# Mutating a nanobody against a PhoU domain-containing protein

The target is a PhoU domain-containing protein from a marine sediment metagenome: MRKGSSFGGDRAESILYLMLVKEENNMTFSKIAFHELETARDKVNHLFNILISGMENNNLDKLKQCEKIESEIDLMVKEIRISHLKRLQNGECMPLSGVVFADIILHLERTGDLLFGISRNLLNIEQY

The starting nanobody, numbered sequentially along its chain: QVQLVESGGGLVQPGGSLRLSCAASGFTVIIYSMGWFRQDPGKEREFVAALDVNDDRTAYADSVKGRFTISRDNAKNTLYLQMNNPKPEDTAVYYCARYEGRKVSDSTSTADYWGQGTQVTVSS

Folding the sequences together gives this model.
Amino acid sequence: MRKGSSFGGDRAESILYLMLVKEENNMTFSKIAFHELETARDKVNHLFNILISGMENNNLDKLKQCEKIESEIDLMVKEIRISHLKRLQNGECMPLSGVVFADIILHLERTGDLLFGISRNLLNIEQY
Amino acid sequence: QVQLVESGGGLVQPGGSLRLSCAASGFTVIIYSMGWFRQDPGKEREFVAALDVNDDRTAYADSVKGRFTISRDNAKNTLYLQMNNPKPEDTAVYYCARYEGRKVSDSTSTADYWGQGTQVTVSS
């Protein structure tokens, strides 16, 4: 059984819950907000796939790549938050939808941190 | 507003090198997939290269593969096309494009914003 599968499940459940809250409250995200969420999700999925490939193939180069991908997630999340704040300030986003959006971004960032942490632990094990 | 401004075009000798830049404003390059297209007079724009923002994959037209390199600088919010060993058939107006969707494509219909273009001329 792979390490971290329970980690990913917990974060995925939190994101799914937020999407259900969005649907049940008839909330909408702008086209730009959806693009930002989907791009962040896909970048986290990319980190996950690289981590799994590094684990399964014992590929230290792929485990080392996780740091670069995580730093890109951090930058991406920062830029998304700035863009989101501007949309709120300009009245382009409803406050309740904005809260759900920010929570989803937070969970994606936390998932990235978790996956990176796993890659760091595995690199330390491989060195010994 | 979204704006793409190409620069770095000009005259280059065969076998030389040239780097095109595309400065983006109104959005950040780390969020969107982007690409380069080129156009001869009277013809449709043709695909040159693309950078997939989701997994950092690059794609190239067969005619430029191994000679051109697409890259981005997130701090400068800029996309690049490094043109090594250009040939006379690479002479064209080069356009920077932002993809509307998350997938890169060789179709112009998948781009929602374009720059004004920069001329590259490779002497014969």

All structures and binding effects described here are computed predictions, not measurements.

## I31R

Q: The starting nanobody is the first template, meaning the best design so far. Its I31, in CDR1, rests against target I80 and makes a backbone hydrogen bond to target H35. Does I31R improve predicted binding?

A: No, it is a large regression. No reliable binding pose emerges. A long, charged side chain probably suits the nonpolar surface of I80 poorly.

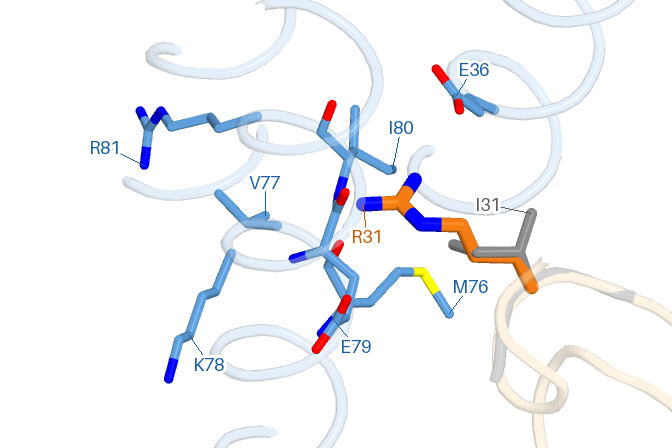
I31R laid onto the template's pose near target M76, E79 and I80, with the old side chain gray, the new one orange and target residues blue. Dashes in these pictures mark polar contacts in a single prediction; the text follows the consensus of the predictions, so the two can differ.

## Y32R

Q: The neighboring binder residue, Y32, lies against target H35. Would Y32R be expected to mature affinity?

A: No, predicted affinity erodes sharply. The binder cannot be placed with confidence, perhaps because arginine is a poor substitute for an aromatic ring against histidine.

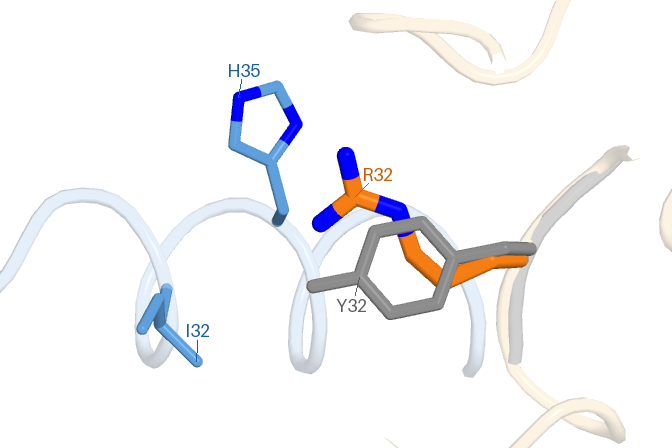
Y32R beside target I32 and H35.

## I31P and R102Y

Q: Binder I31 meets target H35 and I80, while R102, in CDR3, forms salt bridges with target E38 and D42. Does pairing I31P with R102Y compromise recognition?

A: Yes, modelled recognition suffers. The pose is uncertain. Proline may distort CDR1, and tyrosine cannot form salt bridges, but this design cannot separate the two effects.

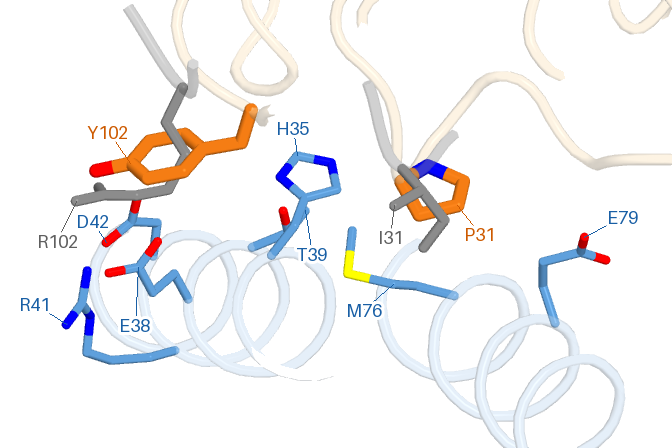
I31P and R102Y with target H35, E38, D42 and M76.

## I31L and D55Y

Q: Binder I31 touches target H35 and I80, and D55, in CDR2, leans on target H46. True or false: with I31L and D55Y, the nanobody is predicted to bind less well than the template.

A: False; predicted binding improves, and this design becomes the template. L31 keeps the old contacts and adds target M76, while Y55 stays against H46. Elsewhere, binder V53 now meets target T39, binder N54 hydrogen-bonds to the T39 backbone, and binder D56 gains a salt bridge with target K68. Leucine may fit the nonpolar patch better, and tyrosine may offer histidine a broader face, but neither can be credited alone.

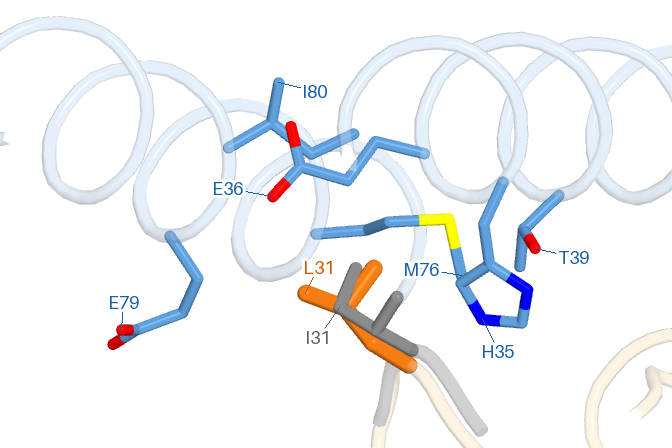
I31L among target H35, M76, E79 and I80.

## L31N and N54H

Q: Binder L31 contacts target H35, M76 and I80. Binder N54 hydrogen-bonds to target T39 and touches target D42. Is L31N with N54H a gain, a loss or neutral for predicted binding?

A: A large loss. The complex has no dependable pose. A polar amide beside M76 and I80 is a plausible cause, though histidine at 54 may contribute.

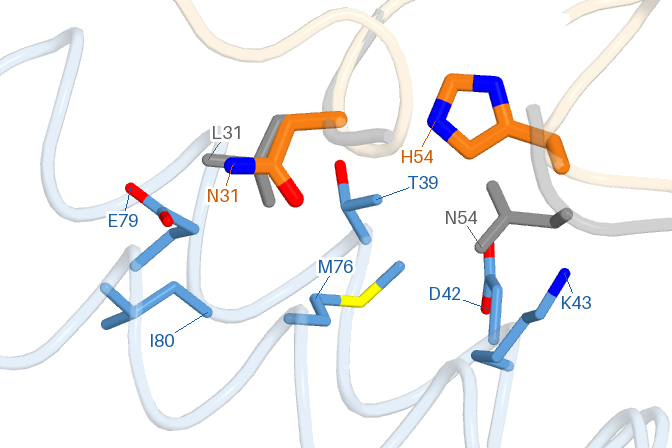
L31N and N54H laid onto the template's pose near target T39, D42, M76 and I80.

## G101T

Q: Binder G101, in CDR3, has no lasting contact with the target. Does G101T improve predicted binding?

A: No, it is about the same, and the template keeps glycine. Threonine finds no consistent partner either, which probably explains the small effect.

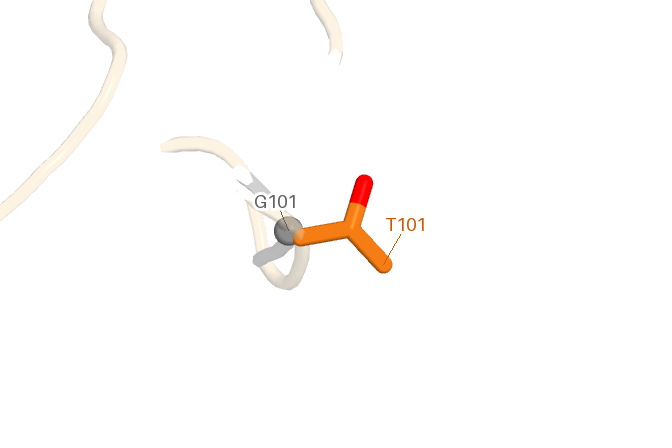
G101T, with no target residue close enough to draw.

## R102T

Q: Binder R102 lies along target E38 and T39 and forms salt bridges with E38 and D42, close to the target's positive R41. Would R102T count as affinity-maturing?

A: No, computed affinity stays roughly flat, and arginine is retained. Threonine only grazes target H35, E38, T39 and D42. The salt bridges may be worth little overall, possibly because repulsion from R41 offsets them.

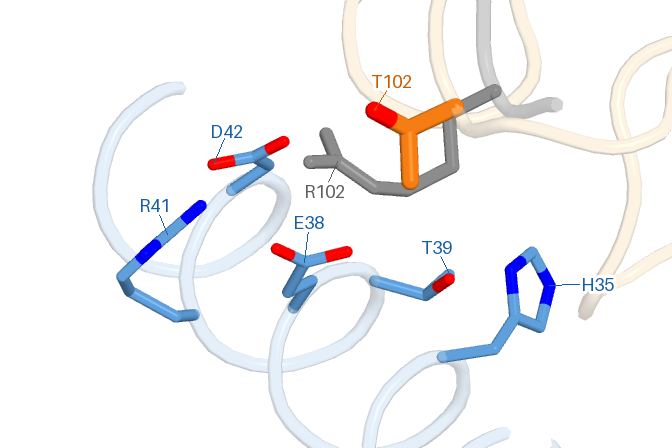
R102T facing target E38, T39, R41 and D42.

## I30T and Y32I

Q: Binder I30 nestles against target E72, L75 and M76, and binder Y32 against target H35. Do I30T and Y32I compromise recognition?

A: Yes, predicted recognition is badly compromised. No convincing pose is found. Reduced nonpolar surface at 30, the missing ring at 32, or both could be responsible.

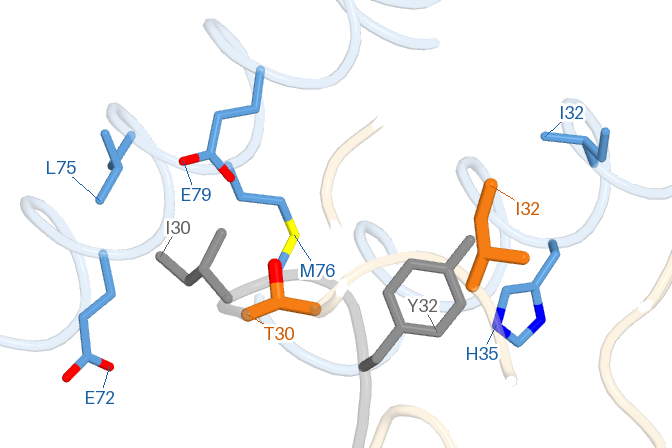
I30T and Y32I with target H35, E72, L75 and M76.

## Y32D

Q: Y32D replaces the binder ring that rests on target H35 with a short acidic side chain. True or false: the design is expected to bind less well than the template.

A: True, its predicted binding is far weaker. Its placement is unresolved. Both charges fare badly here, suggesting that H35 favors aromatic packing over a charged partner.

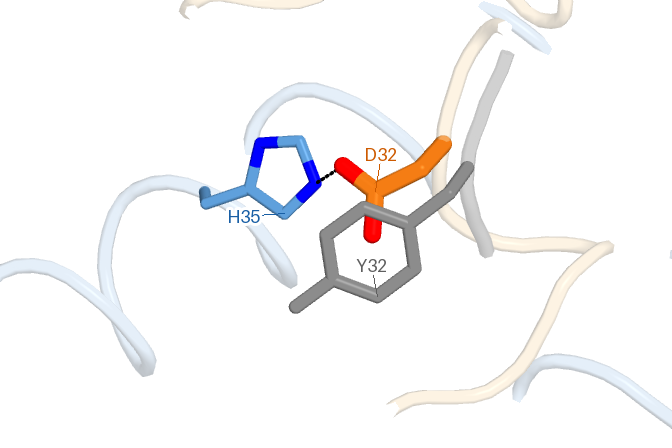
Y32D next to target H35.

## I30P

Q: Binder I30 covers target E72, L75 and M76. Does I30P leave affinity intact?

A: No, predicted affinity drops steeply. The binder has no well-defined pose. Proline probably covers less of this patch and may bend the loop that also carries binder L31 and Y32.

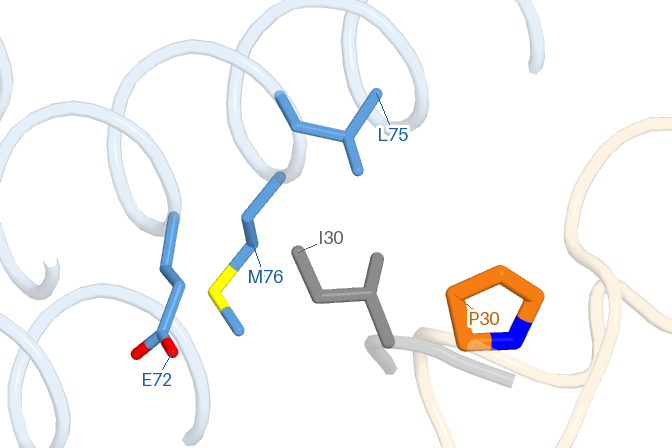
I30P beside target E72, L75 and M76.

## V53S and D56L

Q: Binder V53 touches target T39 and makes a backbone hydrogen bond to target K43. Binder D56 forms salt bridges with target K43 and K68, near the target's negative E72. Is V53S with D56L a predicted gain, loss or neutral change?

A: A large loss. No trustworthy pose remains. Leucine cannot pair with the lysines, and serine offers less nonpolar surface, so either mutation could be the cause.

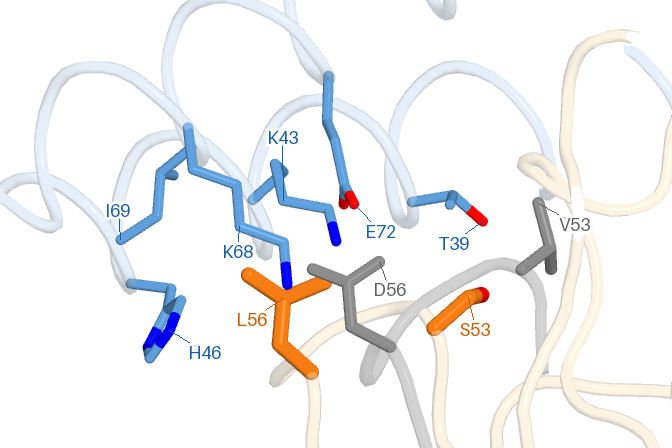
V53S and D56L with target T39, K43, K68 and E72.

## N54F and Y55L

Q: Binder N54 engages target T39 and D42, and binder Y55 sits against target H46. Do N54F and Y55L improve modelled binding?

A: No, this is a regression. F54 touches T39 and D42 without the hydrogen bond, and L55 only brushes H46. Binder V53 and R102 both lose contact with T39. The bulky phenylalanine may shift the loop, or leucine may cover H46 too sparsely.

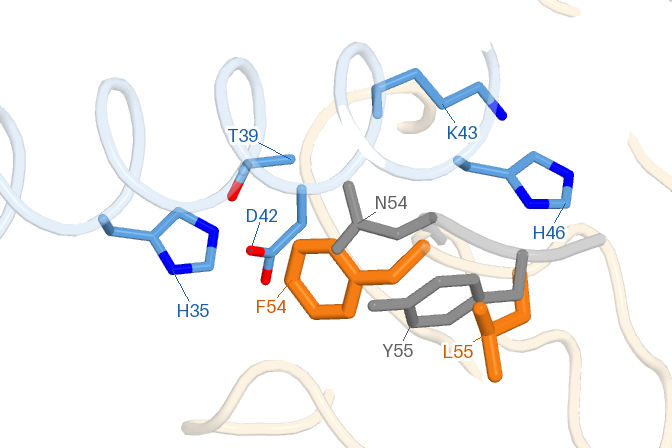
N54F and Y55L near target T39, D42, K43 and H46.

## T28A and E100K

Q: Binder T28 touches target E79. Binder E100, which pairs with target K31 in the starting design, has no persistent contact in the template. Would T28A with E100K mature affinity?

A: Yes, predicted affinity rises, and both mutations enter the template. A28 still meets E79, while K100 just skims target H35. Binder L31 also reaches E79, and binder N54 gains a backbone hydrogen bond to target K43. A smaller residue at 28 may let the loops settle closer, or the charge reversal may suit this acid-rich site; their shares are unknown.

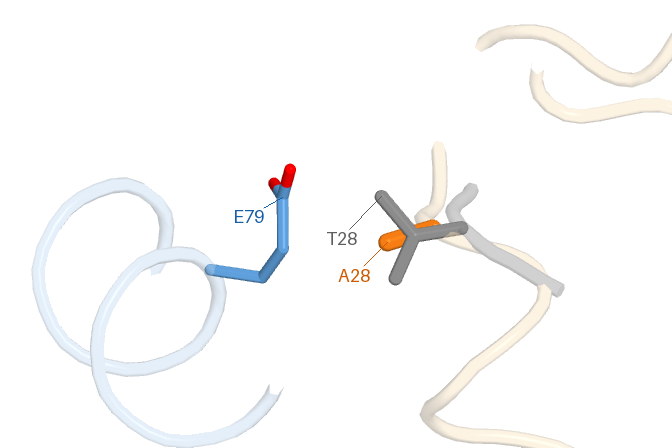
T28A beside target E79.

## N54I

Q: Binder N54 hydrogen-bonds to the backbone of target T39, touches target D42 and makes a backbone hydrogen bond to target K43. Does N54I compromise recognition?

A: No, predicted recognition improves, making this the template. I54 trades the T39 hydrogen bond for packing against that residue and keeps the other contacts. A medium-sized nonpolar side chain seems to fit here. The rings tried earlier may fit less well, although each comes with a second mutation.

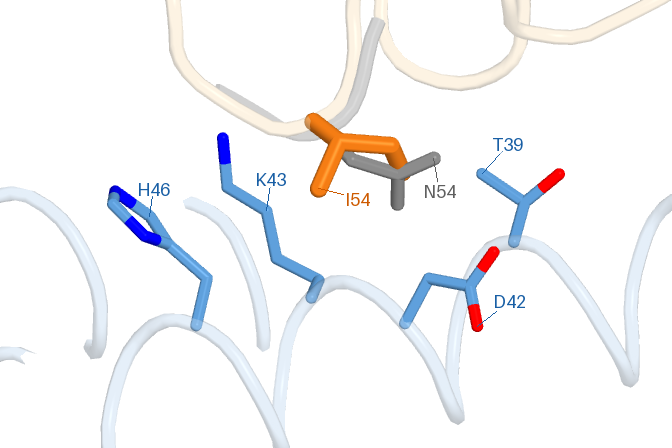
N54I among target T39, D42, K43 and H46.

## I30Q

Q: Binder I30 now contacts target E72, L75, M76 and E79. True or false: with I30Q, predicted binding falls short of the template's.

A: True, it is predicted to bind less well. Q30 keeps only the E79 contact. In the binder's framework, R72 loses its salt bridge with target E72 and moves away from target K43, while N74 leaves target L75. Nonpolar packing at 30 probably helps hold the neighboring framework against the target.

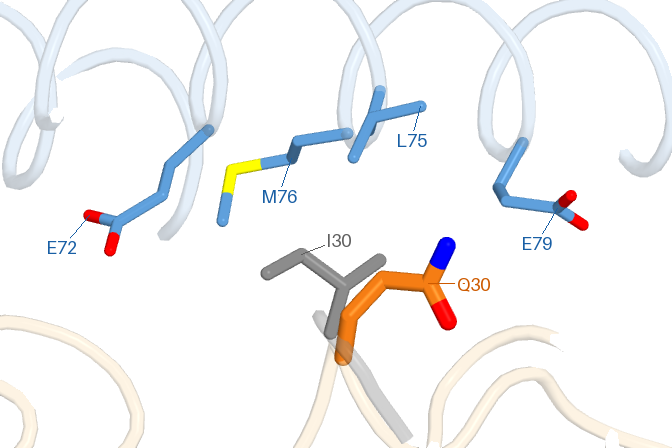
I30Q with target E72, L75, M76 and E79.

## The final design: T28A, I31L, N54I, D55Y and E100K

The best design carries these five mutations. Its interface is modelled with confidence, and it is predicted to bind far better than the starting nanobody.

Its sequence: QVQLVESGGGLVQPGGSLRLSCAASGFAVILYSMGWFRQDPGKEREFVAALDVIYDRTAYADSVKGRFTISRDNAKNTLYLQMNNPKPEDTAVYYCARYKGRKVSDSTSTADYWGQGTQVTVSS

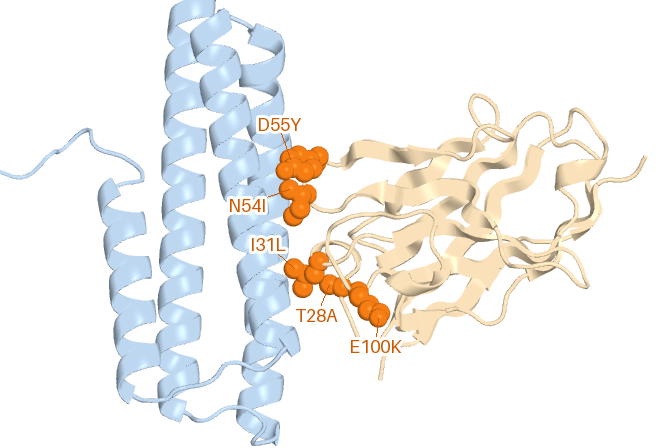
The whole final complex, with the target pale blue, the binder pale orange and side chains that differ from the start as orange spheres.

## What this target wants from a binder

The predictions favor a binder that grips these helices mainly through CDR1 and CDR2. In CDR1, they favor branched nonpolar residues, I30 and L31, on target L75, M76 and I80, and aromatic Y32 on target H35.

In CDR2, they favor nonpolar I54 against target T39 and D42, the only improvement traced to a single mutation. Paired mutations give less direct support for nonpolar V53 on target T39, aromatic Y55 on target H46, and acidic D56 between target K43 and K68.

CDR3 appears more tolerant, accepting threonine at 101 or 102 with little predicted effect. Binder A28 and K100 are supported only as a pair. The predictions argue most directly against proline or glutamine at binder position 30, arginine at 31, and either charge at 32.